The binder covers a surface of the target, a SnoaL-like domain protein from Bacillota, where a helix rich in small side chains lies beside loops offering hydrophobic patches and exposed backbone. An 83-residue minibinder, it meets this surface with its second and third helices. All structures and effects on binding described here come from prediction, with nothing measured at the bench.

Target sequence: MTHTDIAKALVGTFVSGDVAVAEASALPSYKQHNLNFGDCRDAFVAAVKGLQEAPVKTTLKTVRSFEDGEYVVLHSIVNFAGSGDQVALDVFRFEDDKIAEHWDNVANVVAPNPSGHT

Starting binder, the first lead: LVAEIRAIIRFAQRRLHRVSPTDRGFVILLIQIAEQFIARILRGEMSEKEKREAMQNAEYFERVVEELVAKNARRLARARRHQ

Computed backbone of the complex, before any changes:
């Protein structure tokens, strides 16, 4: 599996609820830079479990990806539990074929908007 | 509907400090999801089916927050027994 494949598998666990994949894809101690989440794989896994049981399922589509050295960037459209589409950019840093660090930026898709694009 | 979802958001916000550090990010995500339900309802972006689903989700989120508070209380109680 490429680093891009691993990154896609990790974000895909929000849709599948597959905790085993989440635990295989990231270091236990991975560093989280989403300002609302704590460090560690355990915090990510908690969200995966909780969203899996929501009455309305999360959807995610990776639009494109980029890989350079130890870094992967994913451009995705995510809809957490029916809340509406969001444009997500996720940056992952790898160590030993596992995700070691994560950053993101997320913006709600709204219409109308000044550019007319999402 | 909006008032009911707002009440659930406030319920979760008041209890955030009683949830473990590991689970707080998820509770914040749930609050953000519920806020988006309200925003979409107020903009007229939801069908009646979607509004019902939003309420079902918000009620589920309330139950999740209650369970996460209880989970943390059990963890803290166990820690005290080993002091």
């Amino acid at each position: 599996m490429t680093h891009t494949d691993i990154a896609k598998a990790l974000v895909g666990t929000f849709v599948s609820g597959d905790v085993a994949v989440a635990e295989a894809s990231a270091l236990p101690s991975y560093k989280q830079h989403n300002l609302n989440f704590g460090d560690c794989r355990d915090a990510f896994v908690a969200a995966v479990k909780g969203l899996q049981e929501a009455p309305v399922k999360t959807t995610l589509k990776t639009v494109r990806s980029f890989e350079d050295g130890e870094y992967v960037v994913l451009h995705s459209i995510v809809n957490f539990a029916g809340s509406g589409d969001q444009v997500a950019l996720d940056v992952f840093r790898f160590e030993d074929d596992k995700i070691a660090e994560h950053w993101d930026n997320v913006a709600n898709v709204v219409a109308p908007n000044p550019s007319g694009h999402t | 509907l909006v008032a009911e979802i707002r009440a659930i958001i406030r319920f979760a916000q008041r209890r955030l400090h009683r949830v473990s550090p590991t689970d707080r990010g998820f509770v914040i995500l749930l609050i953000q999801i519920a806020e988006q339900f309200i925003a979409r309802i107020l903009r007229g972006e939801m069908s009646e089916k979607e509004k019902r689903e939003a309420m079902q989700n918000a009620e589920y989120f309330e139950r999740v927050v209650e369970e996460l508070v209880a989970k943390n209380a059990r963890r803290l109680a166990r820690a005290r027994r080993h002091q």

## Candidate 1

What does Gly25→Phe/Phe37→His/Arg43→Leu do? Binder Phe37 rests on target Gly82 and Ser83, while Gly25 grazes target Asn36 and Phe37, and Arg43 grazes Val110.

Result: Predicted binding is weaker. Phe25 reaches target Leu35, Ala43 and Ala47, His37 hydrogen-bonds to the Gly82 and Ser83 backbone, and Leu43 makes no stable contact. Binder Ile28 and Gln56 lose their packing, so the added bulk may shift the fit.

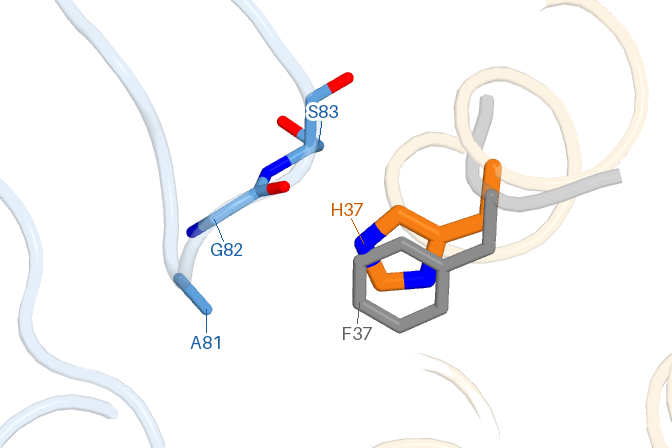
Phe37→His beside target Ala81, Gly82 and Ser83, with the old side chain gray, the new one orange and the target blue. Each close-up shows one of several predicted models, with close polar atoms joined by dashes; the text goes by what most predictions agree on, which may be fewer bonds.

## Candidate 2

Binder Ile33 sits against target Phe80, Ala81 and Ser83, and Arg40 hydrogen-bonds to the Gly82 backbone and lies on Gly84. How does Ile33→Val/Arg40→Gln fare?

Result: The pair is predicted to impair binding. Val33 misses Ala81, Gln40 bonds to the Ser83 backbone instead, and binder Gln36 loses its hydrogen bond to Asn108. Shorter side chains probably cover this loop less well.

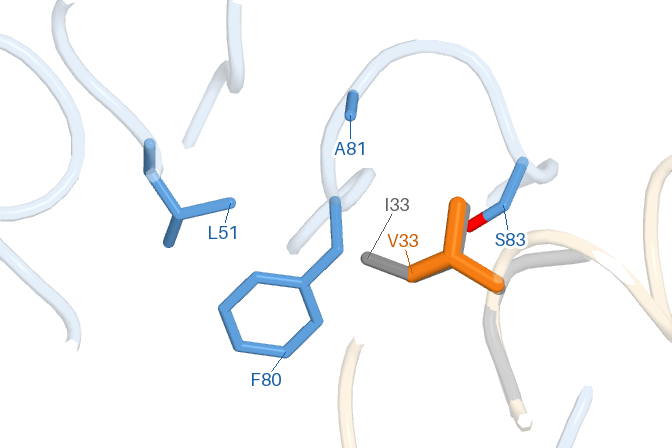
Ile33→Val with target Leu51, Phe80, Ala81 and Ser83.

## Candidate 3

What follows from Gln36→Met/Glu45→Asp? Binder Gln36 touches target Ser83 and hydrogen-bonds to Asn108; Glu45 only brushes Ala111.

Result: Predicted binding is about the same, so the lead stays. Met36 lies along Ser83, Gly84, Gln86 and Asn108, while Asp45 has no lasting contact. Broader packing may offset the lost hydrogen bonds, from Gln36 to Asn108 and from binder Asn57 to Val56.

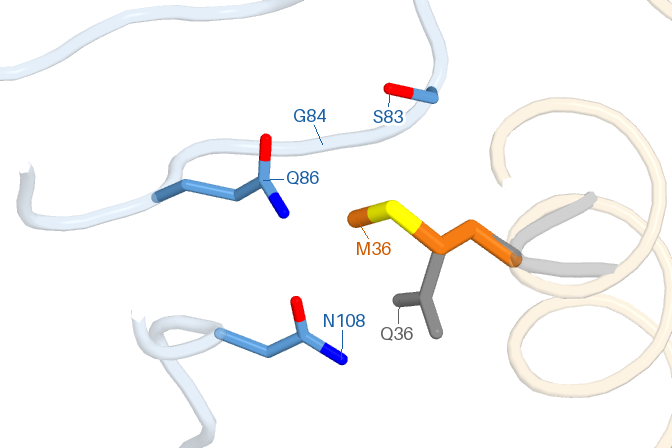
Gln36→Met with target Ser83, Gly84, Gln86 and Asn108.

## Candidate 4

Binder Gln32 skims target Asn36, and Ile33 meets Phe80, Ala81 and Ser83. What happens with Gln32→Leu/Ile33→Leu?

Result: Binding is predicted to weaken. Leu32 settles against Asn36, but Leu33 misses Ala81 and binder Leu29 leaves Phe80. Leucine branches farther from the backbone than isoleucine and may fit this spot less well.

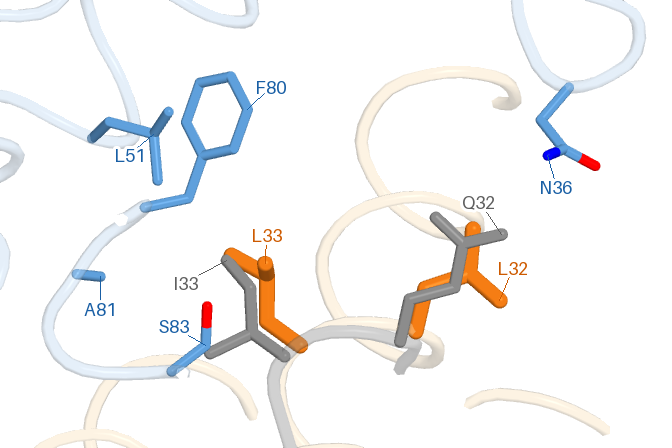
Gln32→Leu/Ile33→Leu with target Asn36, Leu51, Phe80, Ala81 and Ser83.

## Candidate 5

What about Phe37→Tyr/Gln56→Ala/Asn57→Gln? Binder Phe37 covers target Gly82 and Ser83, Gln56 touches Pro55, and Asn57 lies on Val56 and hydrogen-bonds to the Val56 and Ala81 backbone.

Result: Predicted binding is stronger, and this becomes the current lead. Tyr37 keeps the ring's packing and adds a hydrogen bond to the Ala81 backbone. Gln57 trades hydrogen bonds for packing on Pro55 and Ala81, Ala56 just grazes Pro55, and binder Leu29 gains Leu51. A ring with a hydroxyl plausibly suits exposed backbone, though no change is isolated.

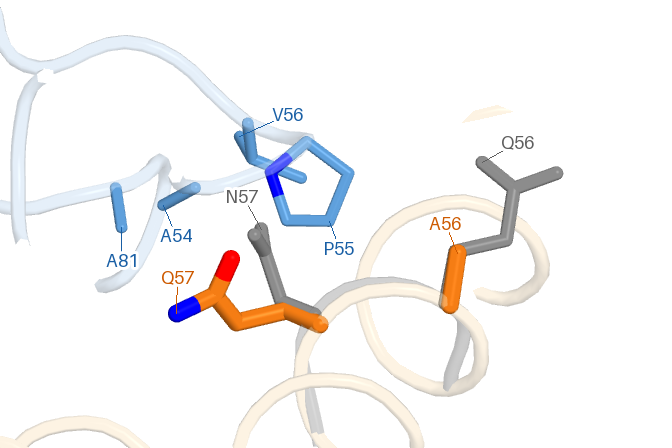
Gln56→Ala/Asn57→Gln with target Ala54, Pro55, Val56 and Ala81.

## Candidate 6

In the current lead, Ile33 still contacts target Phe80, Ala81 and Ser83, and Glu53 leans on Val56. Where does Ile33→Leu/Glu53→Asp take the design?

Result: Predicted binding is much weaker. Asp53 keeps Val56 and binder Gln57 gains a hydrogen bond to Ala81, but Leu33 again misses Ala81, and binder Leu29 loses Leu51 and Phe80. The repeated pattern suggests that Leu33 disturbs its neighbor's hydrophobic packing.

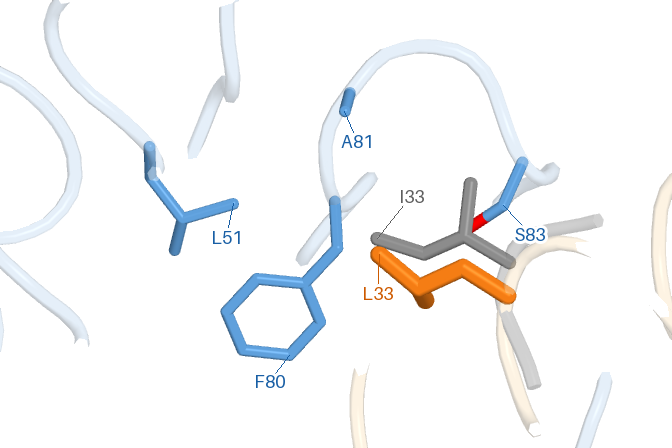
Ile33→Leu with target Leu51, Phe80, Ala81 and Ser83.

## Candidate 7

Neither Met55 nor Ala79 of the binder stays in touch with the target. What comes of Met55→Leu/Ala79→Glu?

Result: The changes are predicted to impair binding. Neither new residue engages the target, and binder Arg40 even regains contact with Gly84, so the contacts do not explain the loss.

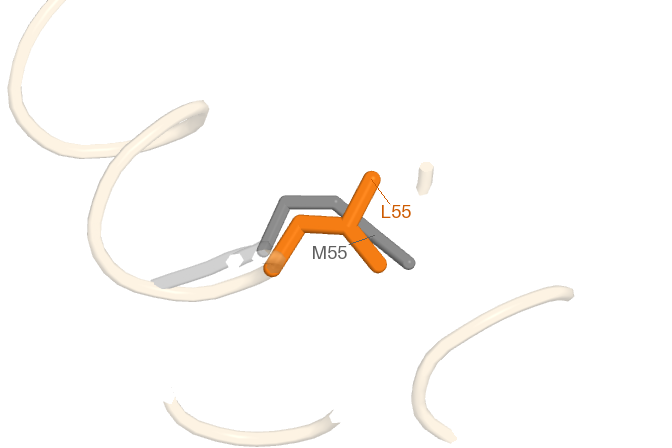
Met55→Leu, with no target residue near enough to draw.

## Candidate 8

How does Asp23→Glu/Phe61→Met compare? Binder Asp23 brushes target Ala46, and Phe61 has no stable target contact.

Result: The pair is predicted to improve binding and is carried into the current lead. Glu23 still only brushes Ala46, and Met61 makes no lasting contact. However, binder Tyr37 gains a hydrogen bond to the Gly82 backbone and Ala56 settles on Pro55, perhaps through a small adjustment of the helices.

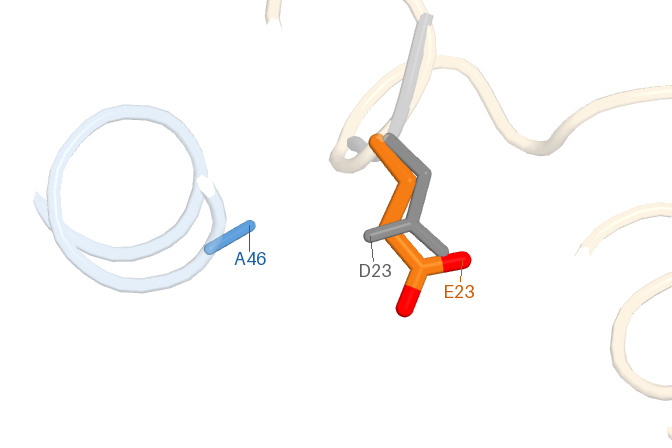
Asp23→Glu beside target Ala46.

## Candidate 9

Binder Phe26 lies over target Ala47, Gly50 and Leu51, Leu29 touches Leu51 and Phe80, and Tyr37 covers Ala81 to Ser83 with hydrogen bonds to the backbone. What does Phe26→Asp/Leu29→Ser/Tyr37→Phe bring?

Result: Predicted binding is far weaker, and the binder cannot be placed reliably. Small polar residues probably leave the hydrophobic patch uncovered, and Phe37 lacks the bonding hydroxyl.

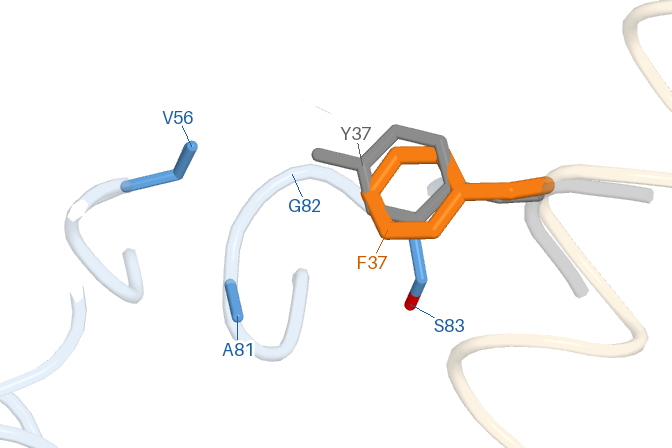
Tyr37→Phe with target Val56, Ala81, Gly82 and Ser83.

## Candidate 10

What is the effect of Ile8→Arg/Ala73→Glu/Ala79→Glu, at binder positions without stable target contacts?

Result: Predicted binding is essentially unchanged, and the current lead stands. The new charges stay off the interface, which probably explains the tolerance.

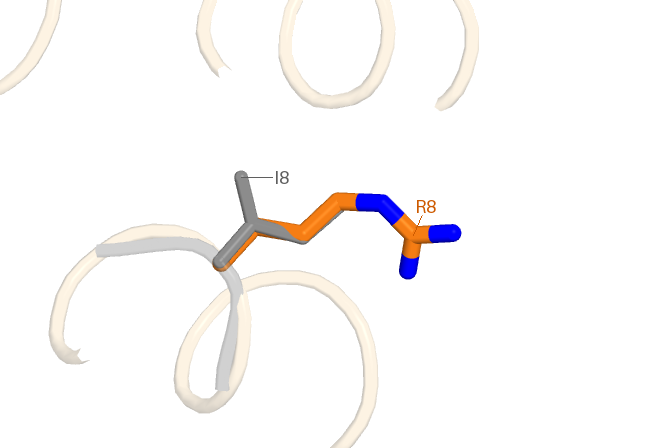
Ile8→Arg, with no target residue in range.

## Candidate 11

And Phe26→Ile/Leu29→Gly/Gln32→Ile? Binder Phe26 and Leu29 together cover target Ala47, Gly50, Leu51 and Phe80, while Gln32 skims Asn36.

Result: Binding is predicted to be much weaker, with no dependable docked arrangement. Isoleucine lacks the ring's flat face, and glycine both removes a side chain and tends to loosen a helix; either could contribute.

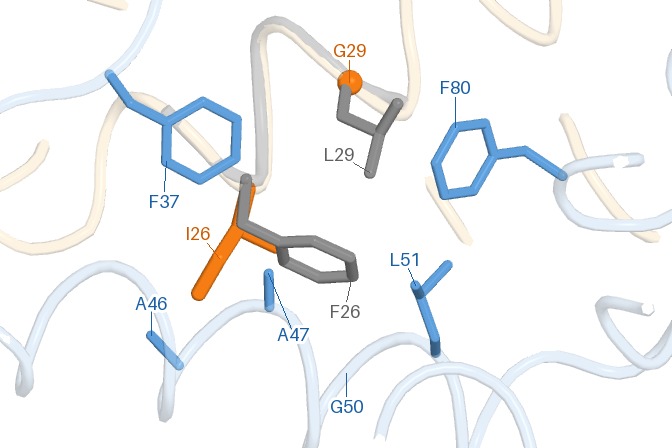
Phe26→Ile/Leu29→Gly laid onto the earlier design's pose, with target Phe37, Ala47, Gly50, Leu51 and Phe80.

## Candidate 12

Binder Ile8, Glu59 and Ala73 make no lasting contact with the target. How does Ile8→Arg/Glu59→Arg/Ala73→Glu turn out?

Result: Predicted binding holds level, and the changes are not kept. Even the charge reversal seems tolerated, presumably because the new residues also leave the target alone.

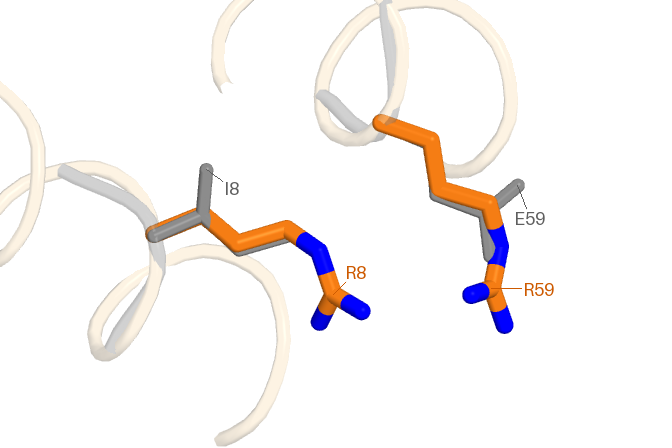
Ile8→Arg/Glu59→Arg, with no target residue close enough to show.

## Candidate 13

What does Glu35→Gln/Ala79→Glu do, given that neither binder position holds a target contact?

Result: There is little difference in predicted binding, and no contact forms at either site. Glu79 has now appeared in two neutral candidates, which hints that Met55→Leu causes the loss in candidate 7.

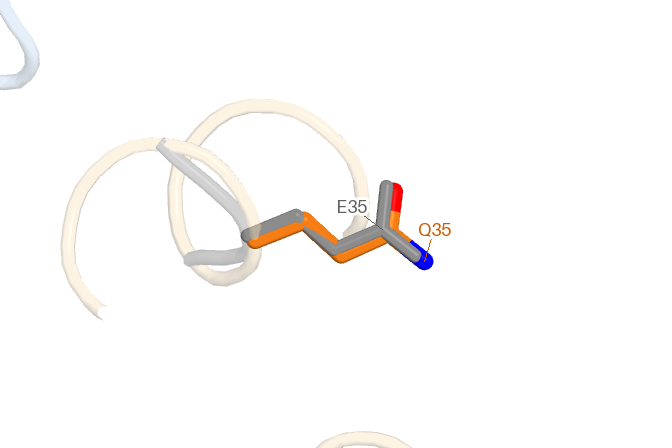
Glu35→Gln, with no target residue nearby to draw.

## Candidate 14

Binder Leu29 and Ile33 flank target Phe80, and Arg40 hydrogen-bonds to the Gly82 backbone. What follows from Leu29→Gln/Ile33→Leu/Arg40→Lys?

Result: The set is predicted to impair binding severely, leaving the binder's position uncertain. Gln29 brings a polar amide to a hydrophobic site, Leu33 has accompanied losses before, and lysine offers fewer hydrogen-bond donors than arginine. Their shares cannot be separated.

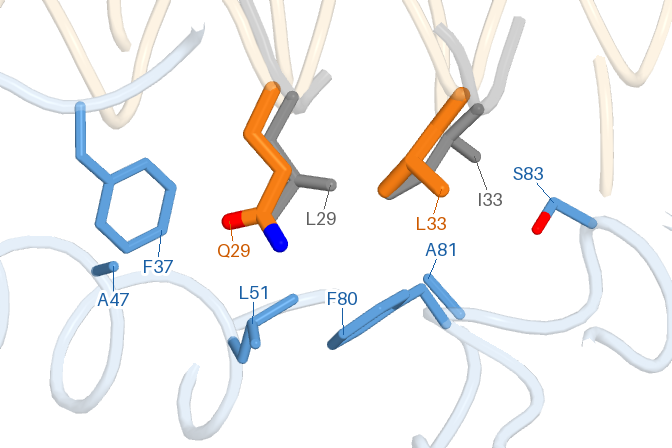
Leu29→Gln/Ile33→Leu with target Phe37, Ala47, Leu51, Phe80, Ala81 and Ser83.

## Candidate 15

How does Ile33→Ser/Tyr37→Gln/Tyr60→Val fare? Binder Ile33 and Tyr37 cover the target loop from Phe80 to Ser83, while Tyr60 hydrogen-bonds to the Gly50 backbone and lies along Glu53, Ala54 and Pro55.

Result: Predicted binding is far weaker, and no reliable complex emerges. Both contacting helices lose large side chains, probably removing too much packing along with the tyrosines' hydrogen bonds.

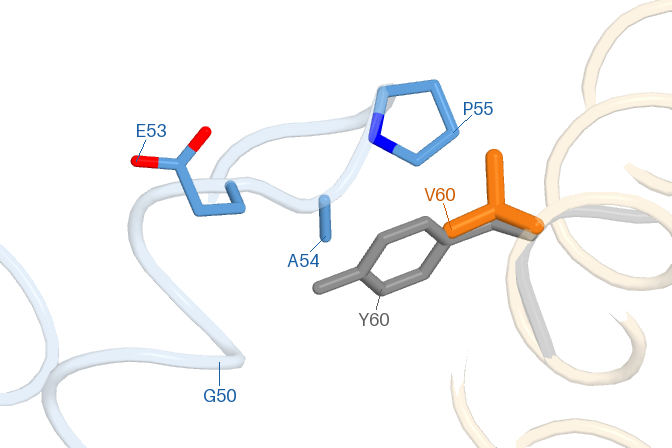
Tyr60→Val laid onto the earlier design's pose, with target Gly50, Glu53, Ala54 and Pro55.

## Candidate 16

Binder Ile8 is off the interface, and Glu23 grazes target Ala46. What happens with Ile8→Arg/Glu23→Asp?

Result: Predicted binding is about the same, so the current lead remains. Asp23 grazes Ala46 too, and Arg8 makes no stable contact. Since Arg8 appears in other neutral candidates, this reversal suggests that Phe61→Met supplies the gain in candidate 8.

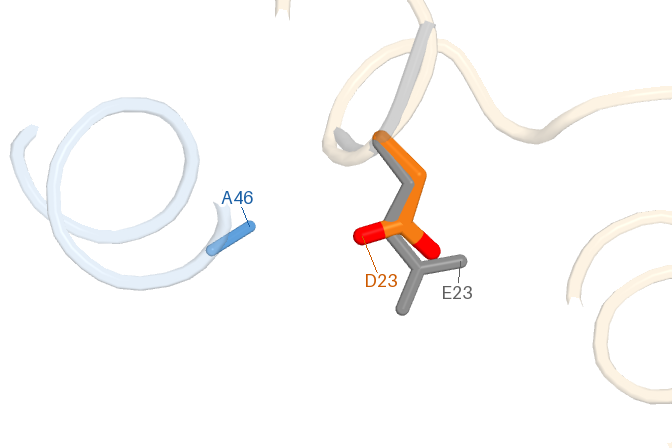
Glu23→Asp beside target Ala46.

## What the target wants

The best design is candidate 8, carrying Asp23→Glu/Phe37→Tyr/Gln56→Ala/Asn57→Gln/Phe61→Met. Its interface is modelled with confidence, and its predicted binding is far stronger than that of the starting binder.

Final sequence: LVAEIRAIIRFAQRRLHRVSPTERGFVILLIQIAEQYIARILRGEMSEKEKREAMAQAEYMERVVEELVAKNARRLARARRHQ

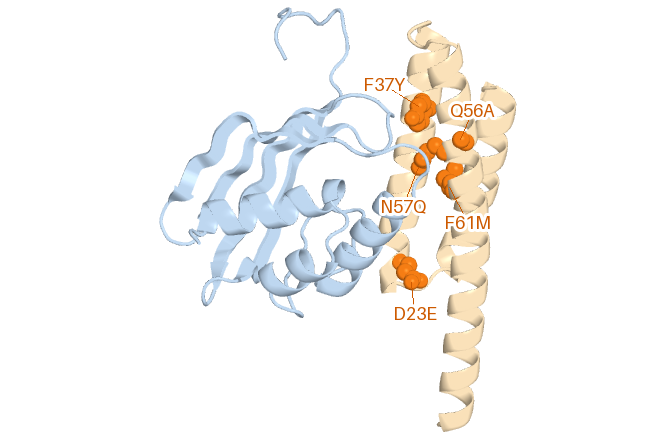
The final complex, with the target pale blue, the binder pale orange and side chains that differ from the start as orange spheres.

The predictions favor a hydrophobic center on the binder: aromatic Phe26 over target Ala47, Gly50 and Leu51, Leu29 against Leu51 and Phe80, and β-branched Ile33 against Phe80, Ala81 and Ser83. Around it they favor large side chains that can hydrogen-bond to target backbone: Tyr37 to Ala81 and Gly82, Arg40 to Gly82, and Tyr60 to Gly50. Binder Ala56 and Gln57 pack against target Pro55, with Met61 possibly helping indirectly.

The changes to avoid are small or polar residues in the center, leucine or valine at binder position 33, and removal of the tyrosines, although each was tried only alongside other changes. Binder positions 8, 35, 59, 73 and 79 appear tolerant, but position 55 suggests that a residue can affect predicted binding without touching the target.